# Design review: a minibinder against CdiI

The target was the immunity protein CdiI from Burkholderia.

Target sequence: MAGSIVISKEVRVPVSTSQFDYLVSRIGDQFHSSDMWIKDEVYLPMEEGGMSFISTESLNSSGLSIFLATVMRARAASQAEESFPLYENVWNQLVEKLRQDARLGVSGN

Starting binder sequence: SQEELEELVEEIVDFLNETMMPIYFRIQEEARRILEARGVGEEEIDRIVRAILTPTLRFFRSLLEAVRSLV

Here is the predicted structure of the unmutated complex.
Amino acid sequence: MAGSIVISKEVRVPVSTSQFDYLVSRIGDQFHSSDMWIKDEVYLPMEEGGMSFISTESLNSSGLSIFLATVMRARAASQAEESFPLYENVWNQLVEKLRQDARLGVSGN
Amino acid sequence: SQEELEELVEEIVDFLNETMMPIYFRIQEEARRILEARGVGEEEIDRIVRAILTPTLRFFRSLLEAVRSLV
Repeated sequence: MAGSIVISKEVRVPVSTSQFDYLVSRIGDQFHSSDMWIKDEVYLPMEEGGMSFISTESLNSSGLSIFLATVMRARAASQAEESFPLYENVWNQLVEKLRQDARLGVSGN
Repeated sequence: SQEELEELVEEIVDFLNETMMPIYFRIQEEARRILEARGVGEEEIDRIVRAILTPTLRFFRSLLEAVRSLV
């Protein structure tokens, strides 16, 4: 089985085990020290519960914006890796669903 | 076979994750709603909600670990 990156109660990115491990480690590395409280909240189900998901459901608009920026940095940092093409689709899916979230307003195409 | 047992355990783990996920969200949502209705400040809400969720998540971890230990 697999995991999920839950954006909201109704929107999640289903991922394989390898995709989950790949994404959560690389995103987790990109939080600025001033944003660690956001990381702690997003990663709580996985870190405290051993669950196969992380969640941005509890973040307000500002927190979600910071999370999206963190994801974008992680994707950019990952582009040089030989493995990136294997994960490019799931990066794009994650970014697209975050950008479409109502907390951020309507994203330009 | 051992391979079959491992697959069954992983199916049970998947079921437990999918079952516990809405419980996690429901607790978080309802606790926030109750506290907000009473005018509790956001920082205090965050502390209280985390205080409720932490033991809940630790129970979930123990359950998942117990099931995984069967193989």

All structures and outcomes here were computed, so each verdict reflects a predicted interface and not a measured affinity.

## The target's Met51 loop and neighbouring helix

Step 1 made the edit M20R in the binder's first helix, where Met20 rested against target Met51. The predicted effect was strongly negative, and the starting design remained the current lead. The variant could not be placed reliably on the target, probably because a charged side chain suited this hydrophobic contact poorly.

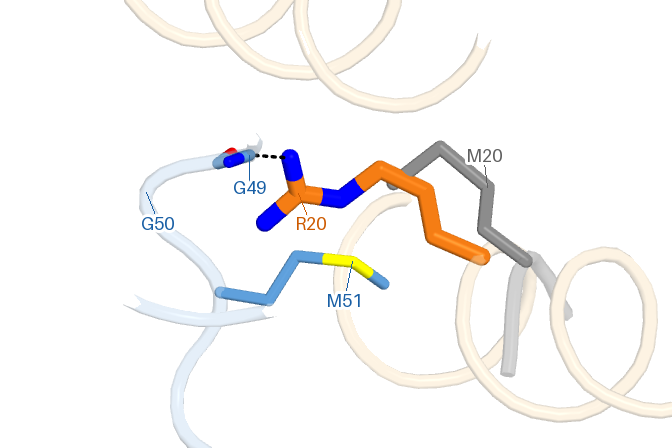
M20R beside target Gly49, Gly50 and Met51, with the old side chain gray, the new one orange and target residues blue. The close-ups each come from a single predicted structure, whose polar contacts are dashed; some don't hold up in repeat predictions, and the text doesn't count them.

Step 2 tried M20I at the same contact with target Met51. The edit was predicted to be tolerated, without a gain, and was not kept. Ile20 still met Met51, although binder Phe25 lost touch with target Phe53. The position apparently needed nonpolar character more than methionine itself.

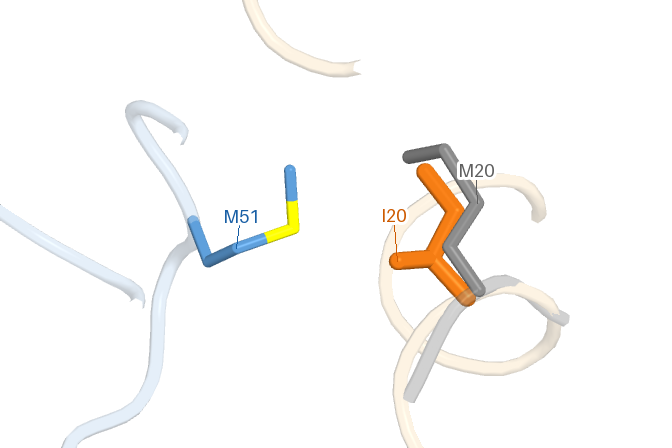
M20I next to target Met51.

Step 3 combined L53F+R58D in the binder's second helix, where Leu53 grazed target Leu44 and Arg58 formed a salt bridge with target Glu48. The variant was predicted to bind far more weakly and was dropped. No dependable bound arrangement emerged. Repulsion between Asp58 and Glu48 was plausible, as was crowding by Phe53, but the effects could not be separated.

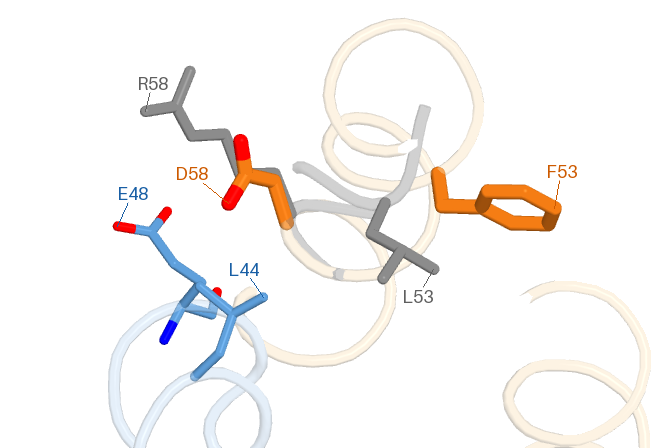
L53F+R58D laid onto the earlier design's pose, near target Leu44 and Glu48.

In step 4, Y24R replaced a first-helix tyrosine that lay against target Pro45 and Phe53. It was predicted to be severely damaging and was discarded. The binder's placement became uncertain, suggesting that a flexible, charged side chain could not replace the aromatic ring on this nonpolar patch.

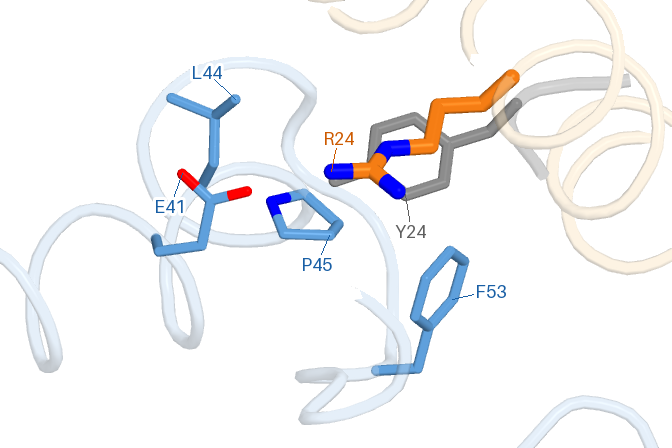
Y24R among target Glu41, Leu44, Pro45 and Phe53.

Step 5, L8A+T56A, shortened one side chain in each binder helix, neither in consistent contact with the target. Predicted binding was essentially unchanged, and the current lead stayed. The alanines made no lasting contacts either, so both positions probably lay outside the interface.

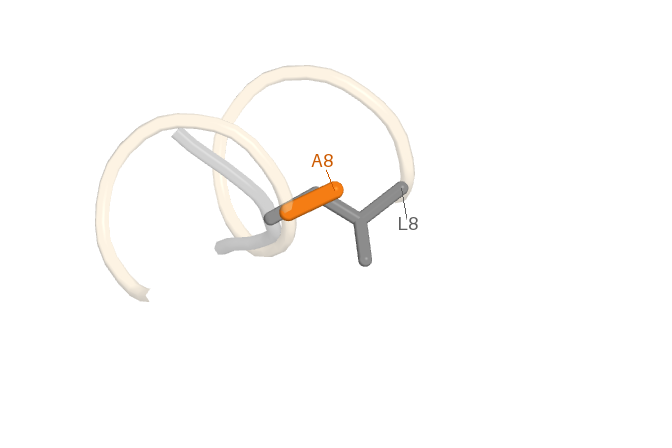
L8A, with no target residue close enough to be drawn.

Step 6 introduced L64E in the second helix, where Leu64 lightly touched target Gly49, Gly50 and Met51. The edit was predicted to diminish binding and was rejected. Glu64 still brushed Gly50 and Met51, a surface offering its charge little apparent compensation. Elsewhere, binder Glu18 lost its salt bridge to target Arg12, binder Arg61 lost its backbone hydrogen bond to Gly49, and binder Asp46 approached the like-charged target Glu41.

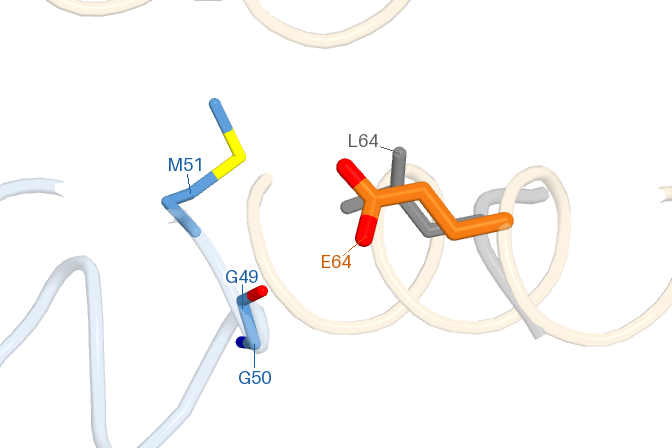
L64E beside target Gly49, Gly50 and Met51.

Step 7, R58M+F60W, changed the binder arginine paired with target Glu48 and the phenylalanine resting on target Met51. The predicted effect was neutral, and neither edit was retained. Met58 only skimmed Glu48, while Trp60 kept the Met51 contact and several contacts shifted elsewhere. Either the salt bridge was dispensable or other changes offset its loss.

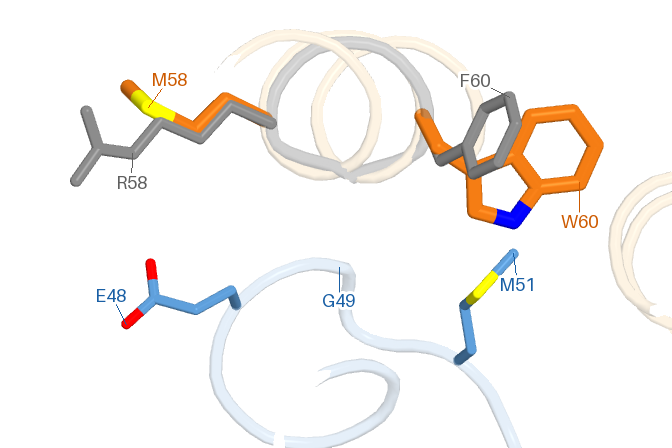
R58M+F60W near target Glu48, Gly49 and Met51.

Step 8 applied L57D to a second-helix leucine nestled among target Leu44, Pro45, Glu48 and Gly49. Predicted to bind much more weakly, the variant was set aside. It yielded no trustworthy complex. Aspartate likely removed central hydrophobic packing while bringing negative charge close to Glu48.

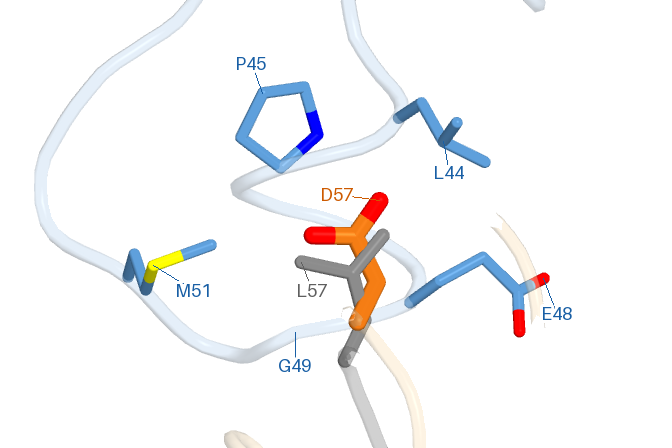
L57D among target Leu44, Pro45, Glu48, Gly49 and Met51.

## The target's strands and acidic helix face

Step 9 paired F25H+Q28R in the first helix. Binder Phe25 had covered target Val6, Phe53, Ser55 and Glu57, while binder Gln28 just reached target Ser58. The pair was predicted to boost binding and entered the current lead. His25 preserved the ring's contacts and added a hydrogen bond to Ser55; Arg28 leaned on Ser58 and formed a salt bridge with target Glu41. Both plausibly matched this partly polar surface better, though neither could be credited alone.

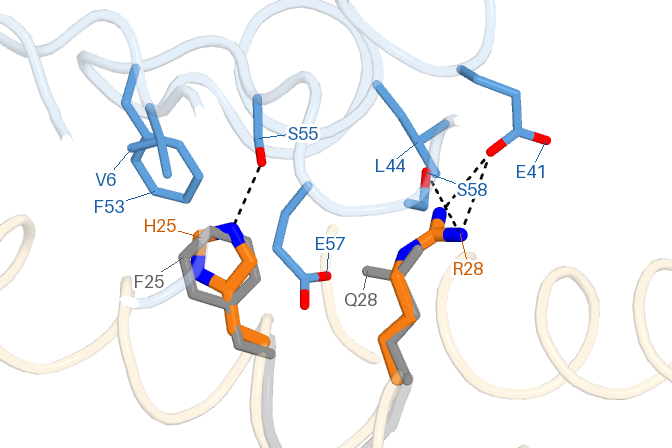
F25H+Q28R with target Val6, Glu41, Phe53, Ser55, Glu57 and Ser58.

In step 10, T54I replaced a second-helix threonine that had no persistent target contact. The predicted effect was positive, and the edit was carried forward. Ile54 settled against target Glu48, while binder Arg50 left target Leu44. The larger nonpolar side chain probably covered the carbon stem of the glutamate.

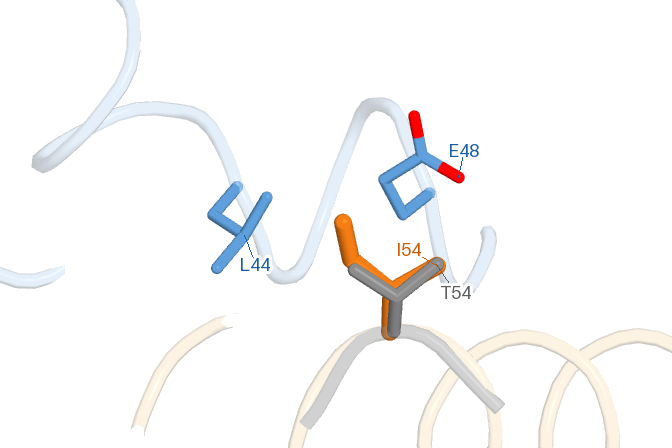
T54I beside target Leu44 and Glu48.

## The binder's first helix and the target's N-terminal region

Step 11, E10R, reversed the charge of a binder residue in glancing contact with target Met1. The edit was predicted to make little difference and was not adopted. Arg10 found no steady partner, consistent with a peripheral position, and binder Arg28 lost a hydrogen bond to target Ser58.

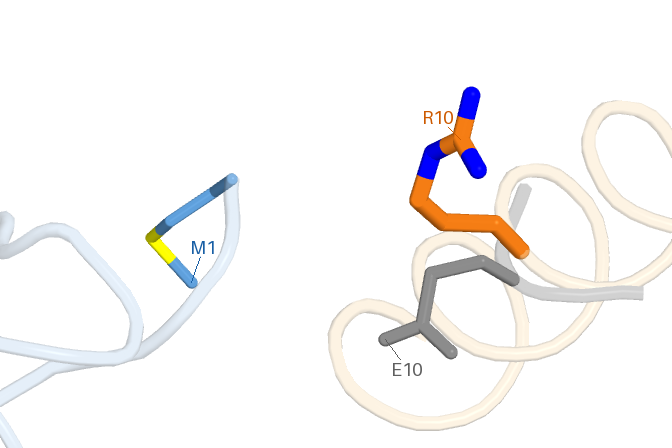
E10R near target Met1.

Step 12 tested N17Y, where binder Asn17 touched target Met51 and Ser52 and hydrogen-bonded to the serine's backbone and side chain. The variant was predicted to bind more weakly and was dropped. Tyr17 kept the backbone bond and reached target Met1, but lost the side-chain bond. Despite gains elsewhere, binder Met20 and Met21 parted from target Met51 and Arg12, respectively, suggesting that the bulky ring disturbed its neighbours.

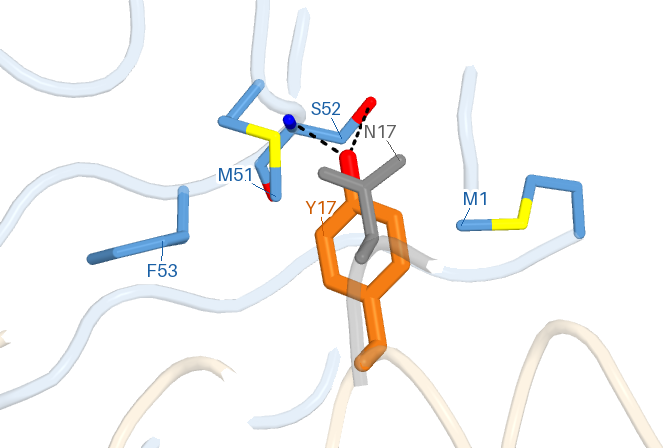
N17Y among target Met1, Met51, Ser52 and Phe53.

Step 13 made the edit M21L, where the binder methionine contacted target Val6, Arg12 and Phe53. It was predicted to be advantageous and joined the current lead. Leu21 retained Val6 and Phe53. Among other shifts, binder His25 traded Val6 for target Lys9, and binder Arg28 gained packing against target Glu41. The less flexible leucine may have fitted the strands better, but the contacts did not clearly explain the gain.

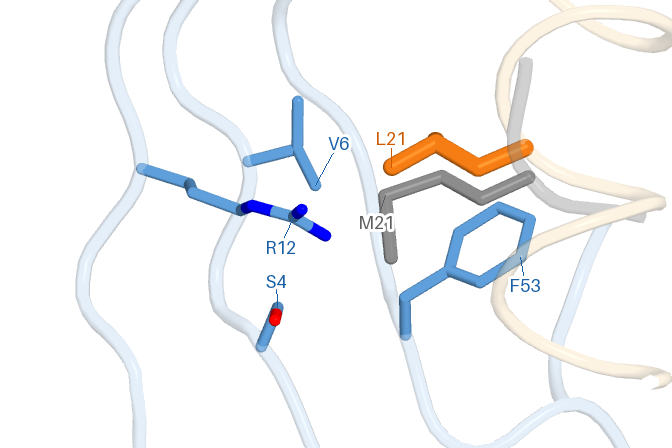
M21L beside target Ser4, Val6, Arg12 and Phe53.

## The target surface from Glu41 to Met51

In step 14, I54K put lysine in place of the binder isoleucine lying against target Glu48. This was predicted to diminish binding sharply, so Ile54 stayed. Lys54 only grazed target Leu44 and Glu48 and formed no salt bridge. Nonpolar packing seemed to matter more here than an opposite charge.

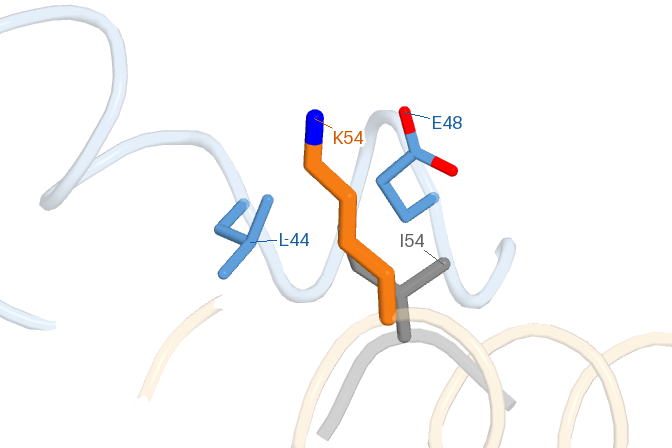
I54K near target Leu44 and Glu48.

Step 15, L64F, enlarged a binder leucine that by then sat against target Gly50 and Met51. The predicted effect was large and negative, and the edit was rejected. Phe64 kept those contacts, but binder Asn17, Met20 and Tyr24 lost packing against target Ser52, Met51 and Phe53, respectively. Together with L64E, this suggested a site needing a nonpolar residue of moderate size.

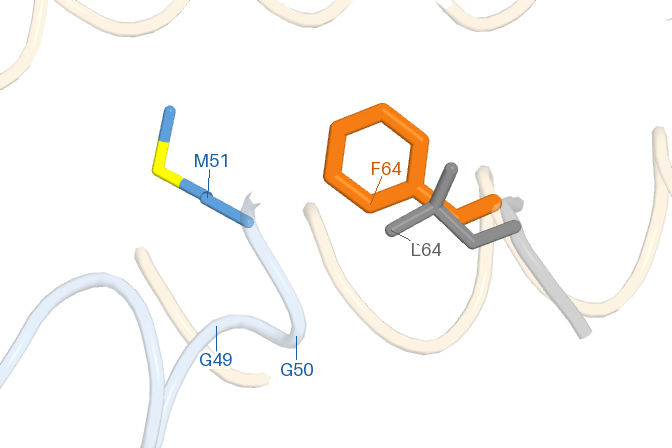
L64F beside target Gly49, Gly50 and Met51.

Step 16 introduced F60S, removing the binder ring that rested on target Met51. The variant was predicted to bind more weakly than the current lead and was not kept. Ser60 scarcely reached target Gly49 and Met51, probably leaving the methionine less well covered than phenylalanine or tryptophan had.

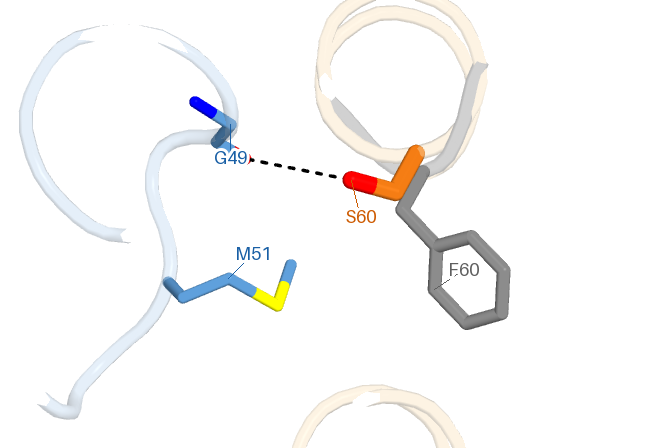
F60S near target Gly49 and Met51.

In step 17, R61V replaced a second-helix arginine that hydrogen-bonded to the backbone of target Glu47 and Glu48 and lay against target Gly49. The edit was predicted to be highly damaging and was discarded. No reliable binding geometry remained. Valine's short side chain cannot donate hydrogen bonds, so an anchor at the end of the target helix was presumably lost.

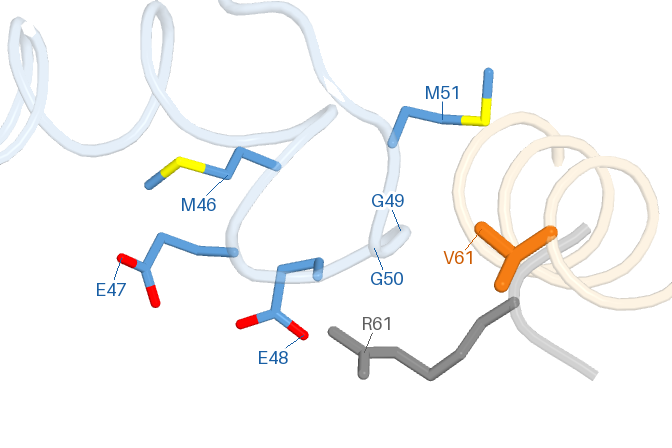
R61V beside the target segment from Met46 to Met51.

Step 18, R28E, reversed the charge of the binder arginine that touched target Ser58 and formed a salt bridge with target Glu41. The predicted effect was strongly negative, leaving the current lead unchanged. Glu28 lost the bridge and only brushed Ser58, likely repelled by Glu41. This supported a preference for positive charge here, without establishing arginine's share of the gain in step 9.

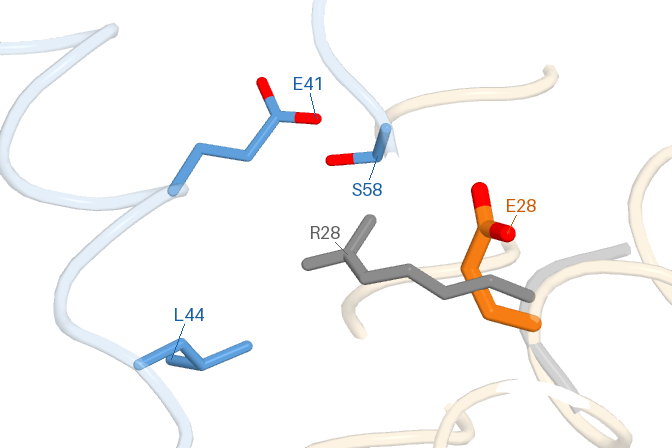
R28E near target Glu41, Leu44 and Ser58.

## The whole interface

The best design carried M21L+F25H+Q28R+T54I and was predicted to bind much more tightly than the starting design, with a confidently modelled interface.

Final binder sequence: SQEELEELVEEIVDFLNETMLPIYHRIREEARRILEARGVGEEEIDRIVRAILIPTLRFFRSLLEAVRSLV

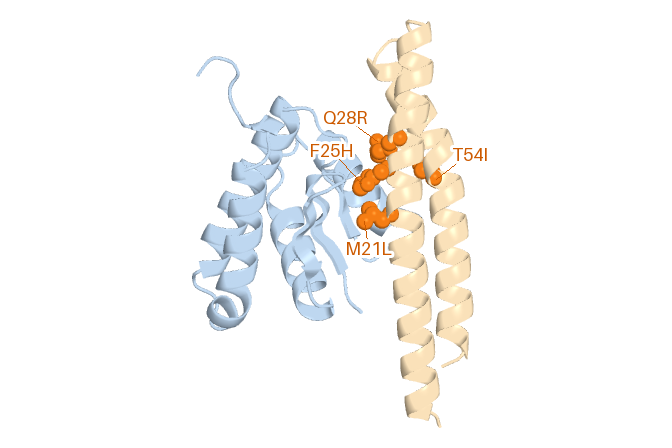
The final complex, with the target pale blue, the binder pale orange and side chains that differ from the start as orange spheres.

The predictions favored a hydrophobic core: binder Leu21 on target Val6 and Phe53, aromatic binder Tyr24 on target Pro45 and Phe53, and binder Ile54 and Leu57 along the target helix. Around target Met51, they favored methionine or isoleucine at binder position 20, an aromatic ring at 60 and leucine at 64.

Around that core, they favored specific polar partners. Binder Arg61 bonded to the backbone of target Glu47 and Glu48, and compact binder Asn17 to target Ser52. Binder His25 and Arg28, introduced together, engaged target Ser55 and Glu41. Binder Glu18, Glu29 and Arg58 formed salt bridges with target Arg12, Lys9 and Glu48, respectively, although none was edited alone.

The predictions argued against arginine at binder positions 20 and 24, lysine at 54, acidic residues at 28, 57 and 64, bulky rings at 17 and 64, and short side chains at 60 and 61.